The host attachment protein from Bacteroidota poses a problem of mixed chemistry: across the helices and strands of this site, hydrophobic side chains lie beside charged ones. A nanobody must cover the former without stranding the latter away from water.

Target sequence: MKTTKKLGIWMDHSMAHLMEFTSKHFEIETIESKLNNQEKNTNSAKSENSNFSKEKKQLFDYYKKIGEAIKNYKRVILFGPTDAKIELFNFLSEDTRFLKIKFEIKDTDKMTENQQHSFVKEYFSRA

Starting nanobody: DVQLVESGGGLVQAGGSLRLSCAASGFSYYTSGNYWGRQAPGKGREWVSGISGRLGIAAYASSVKGRFTISRDNAKNTLYLQMNNLKPEDTALYYCARLKSIGGPPPYWGQGTQVTVSS

This is the structural model for those sequences.
């Protein structure tokens, strides 16, 4: 019997925690946006156009990396405090490789790691 | 020059149905992802349902799944939200929004249309 592959993603514009709950524990992968690593340099007014292009590429790479990590999942719940999850949904839903993934989205406040784990466990236990 | 105009709100009894519309100008729904959000008095913003641009893939919040349906008419450049089996907790200002491009300007959204569900 093939189980439905299910994944929870807590994310913002800096990082994503990919959480797959197995029969006994979470398997967790963290994907970081390189935008966060360069945030200290965003105040350069002289290079604003260059910074814009770099930031766009870094967000593109971040969402692309998430997409590659999740392409074989059947159900994905995106949650978190910023619009990053909505941007990711929009980005991935333009690519036919992700057509079979059922996305659900939930706005949440900031969460501790334990709160994130509890959310995912509870969310998929009811399905 | 982007504009989003919501309509179709109103007062409805619990258990009833309502269809919201969002007419867009300055961009095409075929090429841009969009969503419905809502805000009840004294509460934060809640994402309700979204539909992707080119491929038309829909997603829903768990609170409305099975009761609400998002759709669009690309010829009329209009986004719809069919709301069935309405409950008092669905009372809110409903707005449609366009997602910004990655690294682009802030998203555009309309002024909203009020939905009030009485018991």
């Amino acid at each position: 019997m093939k189980t439905t592959k299910k994944l929870g993603i807590w994310m913002d514009h800096s990082m994503a925690h990919l959480m797959e709950f197995t029969s006994k524990h979470f398997e967790i992968e963290t994907i970081e946006s390189k935008l966060n690593n360069q945030e200290k340099n965003t105040n350069s007014a002289k290079s604003e156009n260059s910074n814009f292009s770099k930031e766009k590429k870094q967000l593109f790479d971040y969402y692309k990396k998430i997409g590659e990590a999740i392409k074989n999942y059947k159900r994905v719940i995106l949650f978190g405090p910023t619009d990053a999850k909505i941007e990711l949904f929009n980005f991935l839903s333009e690519d036919t490789r992700f057509l079979k993934i059922k996305f659900e989205i939930k706005d949440t406040d900031k969460m501790t790691e334990n709160q994130q784990h509890s959310f995912v466990k509870e969310y998929f236990s009811r399905a | 020059d982007v504009q989003l105009v919501e309509s179709g709100g109103g007062l409805v009894q619990a258990g009833g149905s309502l269809r919201l519309s969002c007419a867009a100008s300055g961009f095409s729904y075929y090429t841009s992802g969009n969503y419905w959000g809502r805000q009840a008095p004294g509460k934060g913003r809640e994402w309700v349902s979204g539909i992707s641009g080119r491929l038309g893939i829909a997603a829903y919040a768990s609170s409305v799944k099975g009761r609400f349906t998002i759709s669009r008419d690309n010829a009329k450049n209009t986004l719809y939200l069919q709301m069935n089996n309405l409950k008092p907790e669905d009372t809110a200002l409903y707005y449609c929004a366009r997602l910004k491009s990655i690294g682009g300007p802030p998203p555009y959204w309309g002024q909203g249309t009020q939905v009030t569900v009485s018991s």

All structures and outcomes here are computed predictions, with nothing measured. Residues are numbered sequentially along each chain, not by an antibody scheme. Each candidate is compared with the parent sequence, the best design so far, and a swap is carried forward only where stated.

Problem: In the binder's CDR2 loop, Ser52 rests against target Ser93. What follows from changing serine 52 to valine?

Solution: The swap is predicted to destabilize the complex, and no reliable binding arrangement emerges. A branched, nonpolar side chain may suit this polar spot poorly.

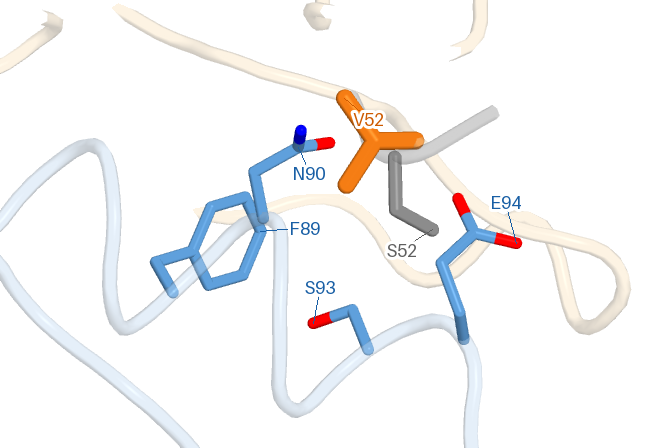
Serine 52 to valine, overlaid on the parent's pose, with the old side chain gray, the new one orange and target Phe89, Asn90, Ser93 and Glu94 blue. Here and below, any dashes link polar atoms that lie close in one sampled model; only those that persist from model to model count as bonds in the text.

Problem: Binder Ala58, in CDR2, only grazes target Phe89. How does alanine 58 to threonine fare?

Solution: It is predicted to stabilize the complex and joins the parent sequence. Thr58 merely brushes target Phe89 and Phe103, but binder Trp47 and Leu99 now meet target Phe89, and binder Ala59 reaches target Ile105. This nearby packing may outweigh contacts lost with target Glu94 and Ile86.

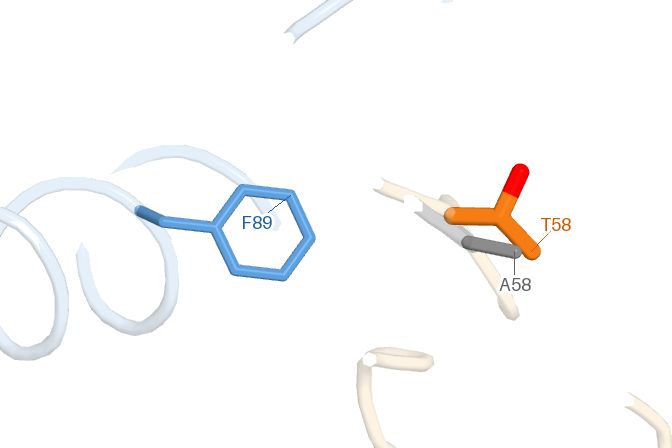
Alanine 58 to threonine beside target Phe89.

Problem: Next door, binder Ala59 nestles against target Phe89, Phe103 and Ile105. What does alanine 59 to glycine do?

Solution: Strong destabilization is predicted, with no dependable placement of the binder. The methyl group probably fills a small hydrophobic hollow, and glycine may also loosen the backbone.

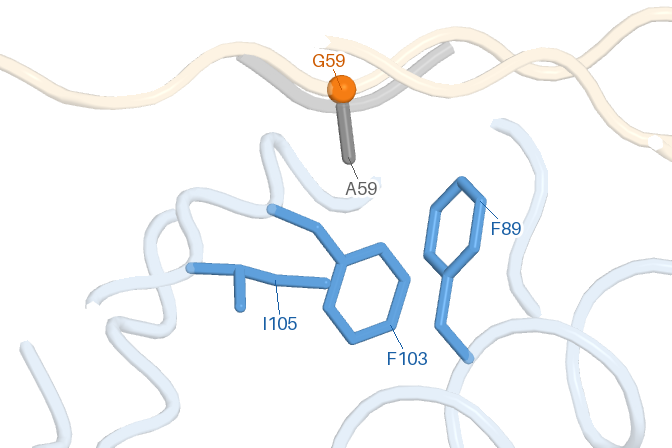
Alanine 59 to glycine, with target Phe89, Phe103 and Ile105.

Problem: Binder Thr58 sits at the edge of target Phe89 and Phe103. What is the effect of threonine 58 to phenylalanine?

Solution: This swap is predicted to destabilize the complex greatly. The ring still only skims those residues, while binder Trp47 loses its packing against target Phe89. The bulk may disturb neighboring contacts without adding its own.

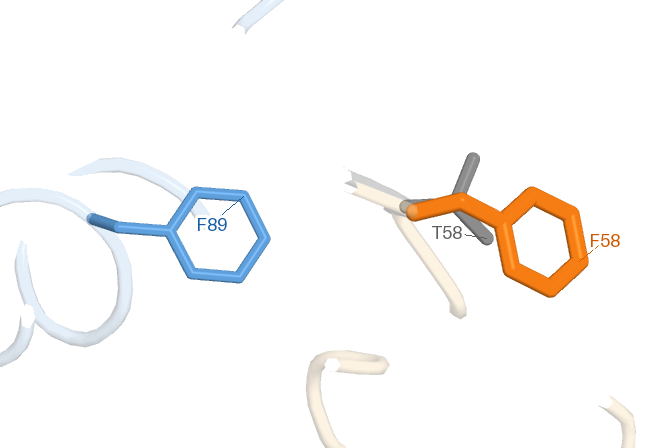
Threonine 58 to phenylalanine near target Phe89.

Problem: Binder Gly50, in CDR2, lies just within reach of target Phe89. What happens on changing glycine 50 to glutamate?

Solution: The complex is predicted to be far less stable, and no convincing pose remains. A likely cause is that a larger, charged group is forced against a hydrophobic surface.

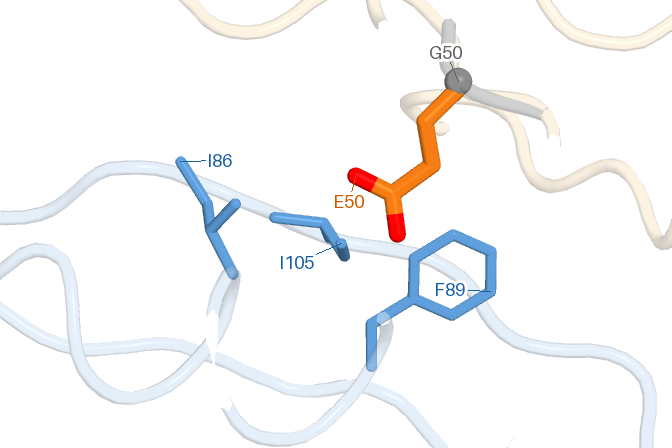
Glycine 50 to glutamate, overlaid on the parent's pose, with target Ile86, Phe89 and Ile105.

Problem: In CDR3, binder Ile102 lies against target Lys56, Leu59, Phe60, Tyr63 and Phe91. How does isoleucine 102 to glycine compare?

Solution: It is predicted to destabilize the complex. Glycine keeps only faint contact with target Lys56 and Leu59, and packing shifts elsewhere. Isoleucine probably anchors the loop in this aromatic patch.

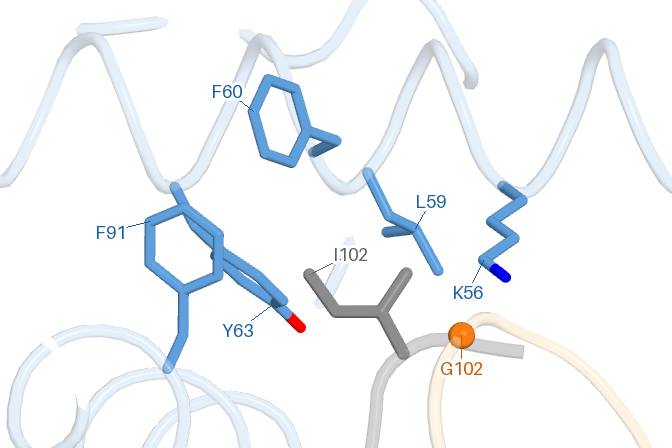
Isoleucine 102 to glycine among target Lys56, Leu59, Phe60, Tyr63 and Phe91.

Problem: Binder Gly103, also in CDR3, brushes target Lys56. What comes of glycine 103 to tyrosine?

Solution: Predicted stability is about the same, so glycine stays. The tyrosine lies against target Lys56 and Phe60, but CDR2 loses some packing with target Phe89 and Ile105. Gains and losses may cancel.

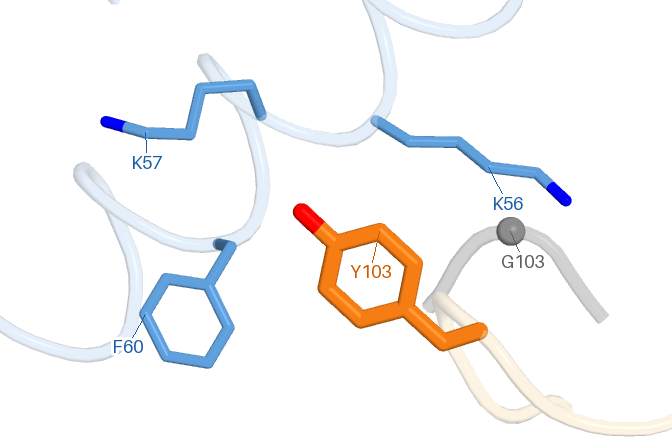
Glycine 103 to tyrosine, with the old binder overlaid on the new pose, near target Lys56, Lys57 and Phe60.

Problem: Binder Gly50 has only its light contact with target Phe89. What about glycine 50 to tryptophan?

Solution: The swap is predicted to destabilize the complex severely, leaving the binder's position uncertain. Since both an acid and an aromatic ring fare badly, lack of room is the likelier shared explanation.

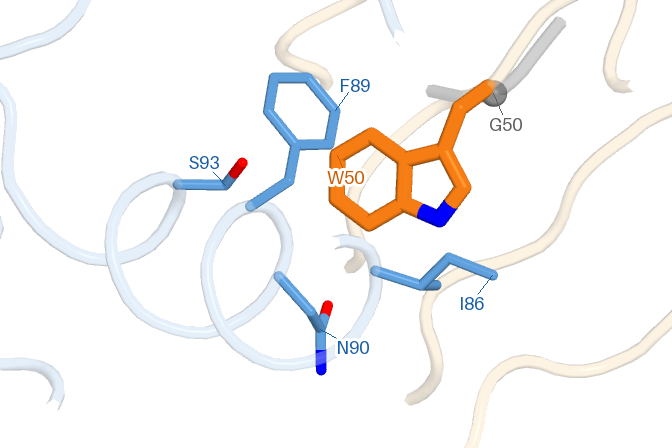
Glycine 50 to tryptophan, with target Ile86, Phe89, Asn90 and Ser93.

Problem: Binder Tyr29, in CDR1, makes no consistent contact with the target. Does tyrosine 29 to isoleucine matter?

Solution: It is predicted to stabilize the complex, and this candidate becomes the parent sequence. Ile29 has no consistent target partner either, so the contacts do not explain the gain.

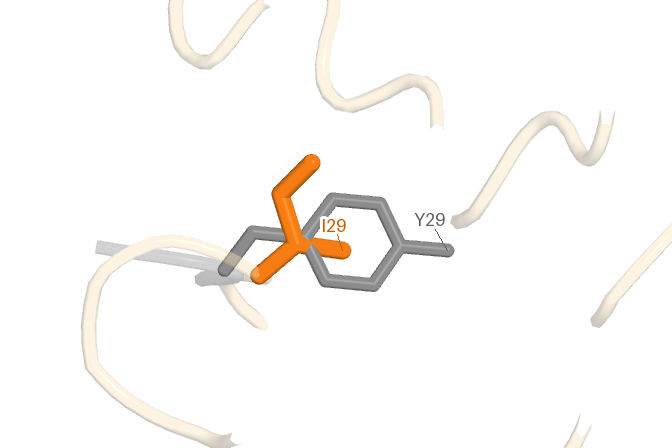
Tyrosine 29 to isoleucine, with no target residue close enough to be drawn.

Problem: In CDR3, binder Lys100 lies along target Asp83 and Glu87, forming a salt bridge to the latter and a backbone hydrogen bond with target Asn90. What results from lysine 100 to proline?

Solution: A more stable complex is predicted, and the swap is kept. Proline gives up the salt bridge but retains the hydrogen bond and presses against target Ile86 and Glu87. Its ring may add nonpolar contact while holding the loop in a useful shape.

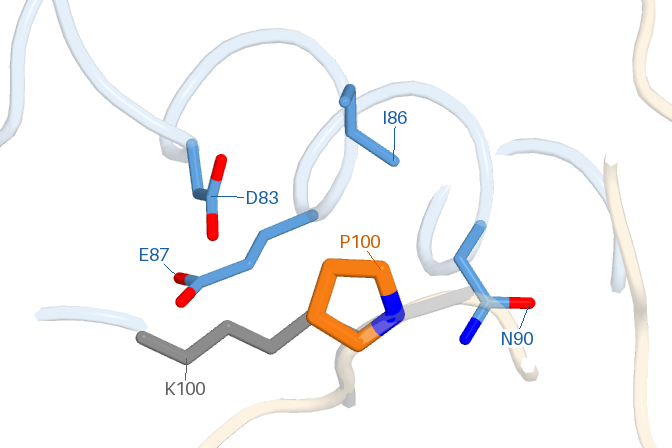
Lysine 100 to proline, with target Asp83, Ile86, Glu87 and Asn90.

Problem: The adjacent binder Leu99 contacts target Phe89 and Asn90. How does the complex respond to leucine 99 to arginine?

Solution: The prediction is a large destabilization. Arginine keeps contact with target Asn90, but neither it nor binder Trp47 now packs against target Phe89. A charged group probably cannot replace leucine beside that ring.

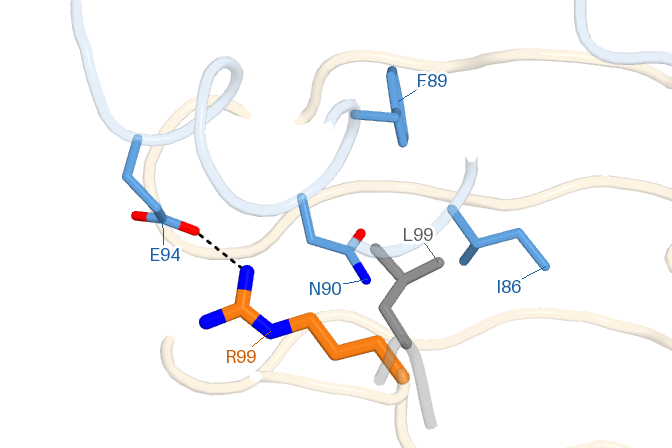
Leucine 99 to arginine, with target Ile86, Phe89, Asn90 and Glu94.

Problem: Binder Pro100 meets target Ile86 and Glu87 and hydrogen-bonds through its backbone to target Asn90. Where does proline 100 to aspartate lead?

Solution: It is predicted to destabilize the complex sharply. Aspartate barely reaches target Asn90, the hydrogen bond disappears, and binder Trp47 and Leu99 lose their hold on target Phe89. Repulsion from target Asp83 and Glu87 may contribute, along with a looser loop.

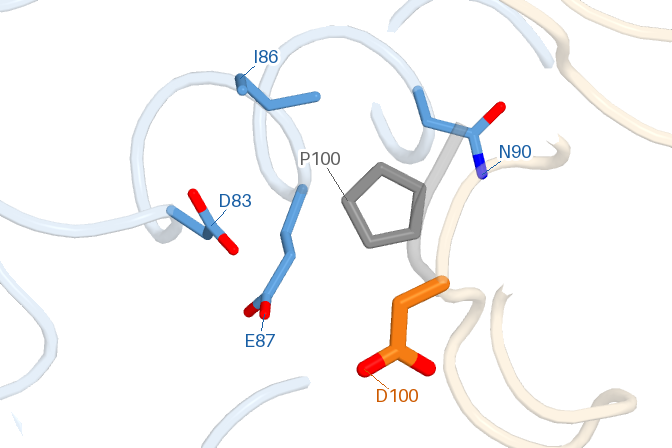
Proline 100 to aspartate, with target Asp83, Ile86, Glu87 and Asn90.

Problem: Binder Thr58 still skirts target Phe89 and Phe103. What does threonine 58 to asparagine change?

Solution: Predicted stability is essentially unchanged, and threonine remains. Asparagine makes the same glancing contacts. Taken with alanine and phenylalanine, this suggests a preference for a modestly sized polar side chain.

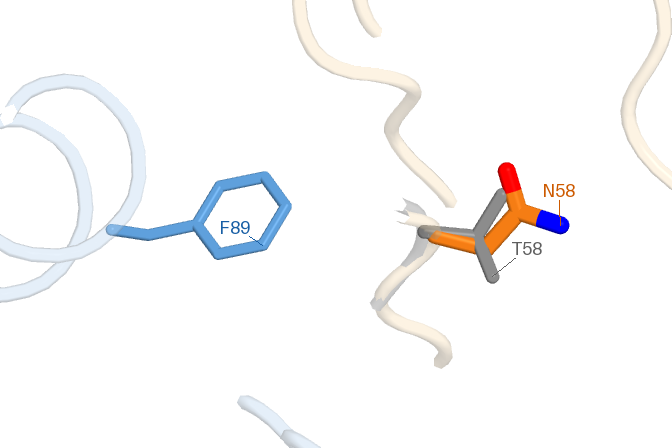
Threonine 58 to asparagine beside target Phe89.

Problem: Binder Ala59 faces target Phe89, Phe103 and Ile105. How does alanine 59 to tryptophan turn out?

Solution: The swap is predicted to destabilize the complex heavily. Tryptophan keeps those partners and adds target Ile86, but binder Trp47 loses target Phe89 while gaining contact with target Asp107. Crowding is plausible: with glycine apparently too small and tryptophan too large, fit seems to matter more than added contacts.

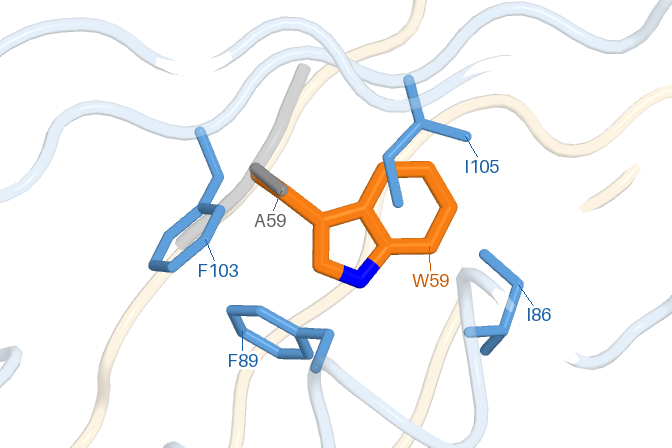
Alanine 59 to tryptophan, with target Ile86, Phe89, Phe103 and Ile105.

Problem: Binder Gly50 remains on the fringe of target Phe89. What is expected from glycine 50 to aspartate?

Solution: Severe destabilization is predicted, with no trustworthy pose. Aspartate is shorter than glutamate and much smaller than tryptophan, so there may be little space here for a side chain at all.

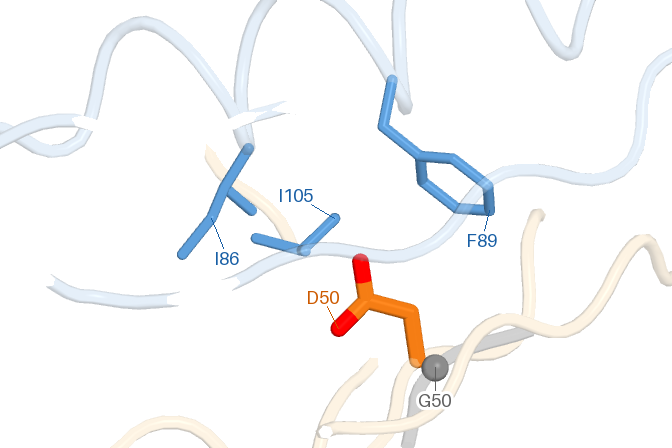
Glycine 50 to aspartate, with target Ile86, Phe89 and Ile105.

Problem: In CDR2, binder Leu55 leans on target Glu94, Asp95 and Thr96. What follows from leucine 55 to alanine?

Solution: The complex is predicted to be about as stable as before, so leucine stays. Alanine only grazes target Ser93 and Leu99, which suggests that leucine's packing against the polar stretch contributes little.

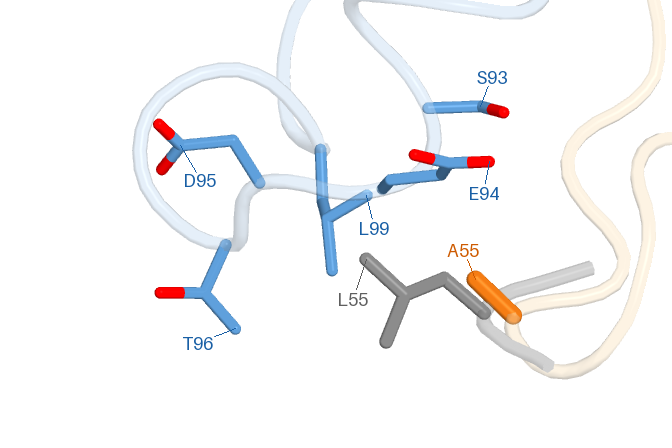
Leucine 55 to alanine, with target Ser93, Glu94, Asp95, Thr96 and Leu99.

Problem: With binder Leu55 still against target Glu94, Asp95 and Thr96, how does leucine 55 to aspartate fare?

Solution: The predicted effect is roughly neutral, and the parent sequence stands. Like alanine, aspartate makes only light contact with target Ser93 and Leu99. It may remain exposed to water and clear of the target's acids.

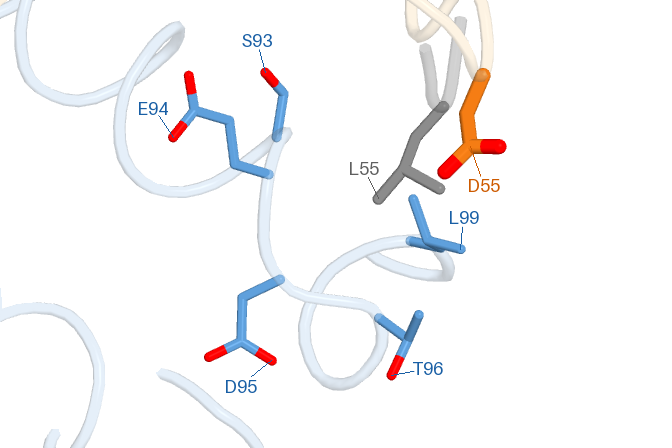
Leucine 55 to aspartate, with target Ser93, Glu94, Asp95, Thr96 and Leu99.

The best candidate combines tyrosine 29 to isoleucine, alanine 58 to threonine and lysine 100 to proline. It is predicted to form a far more stable complex than the starting nanobody, with a confidently modelled interface.

Final sequence: DVQLVESGGGLVQAGGSLRLSCAASGFSIYTSGNYWGRQAPGKGREWVSGISGRLGITAYASSVKGRFTISRDNAKNTLYLQMNNLKPEDTALYYCARLPSIGGPPPYWGQGTQVTVSS

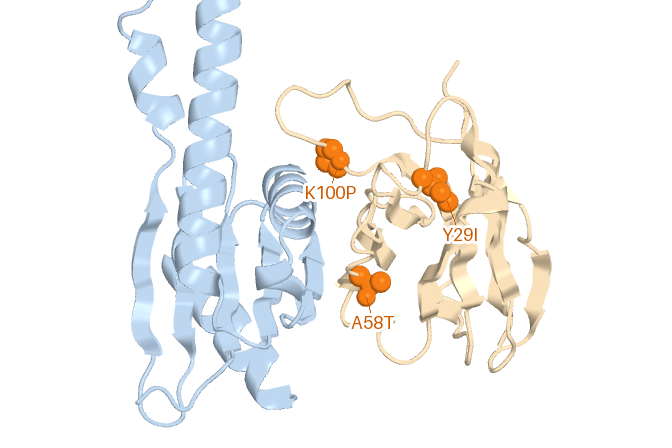
The whole final complex, with the target pale blue, the binder pale orange and side chains that differ from the start as orange spheres.

Against this target, the predictions favor closely fitted hydrophobic contact in two areas. Binder Trp47, Ile57, Ala59 and Leu99 gather around target Phe89, while binder Ile102 covers the patch containing target Phe60, Tyr63 and Phe91. The framework adds polar links: backbone hydrogen bonds from binder Trp47 and Tyr60 to target Asp107 and Ile105, respectively, and a salt bridge from binder Lys65 to target Glu104.

On the binder, the predictions favor glycine at 50, serine over valine at 52, threonine or asparagine at 58, alanine at 59, leucine at 99, proline at 100 and a substantial hydrophobic side chain at 102. Isoleucine is preferred to tyrosine at 29 for unclear reasons, while 55 and 103 tolerate the swaps tried. The predictions argue against bulky rings at 50, 58 or 59, acids at 50 or 100, arginine at 99, and stripping the side chain from 59 or 102.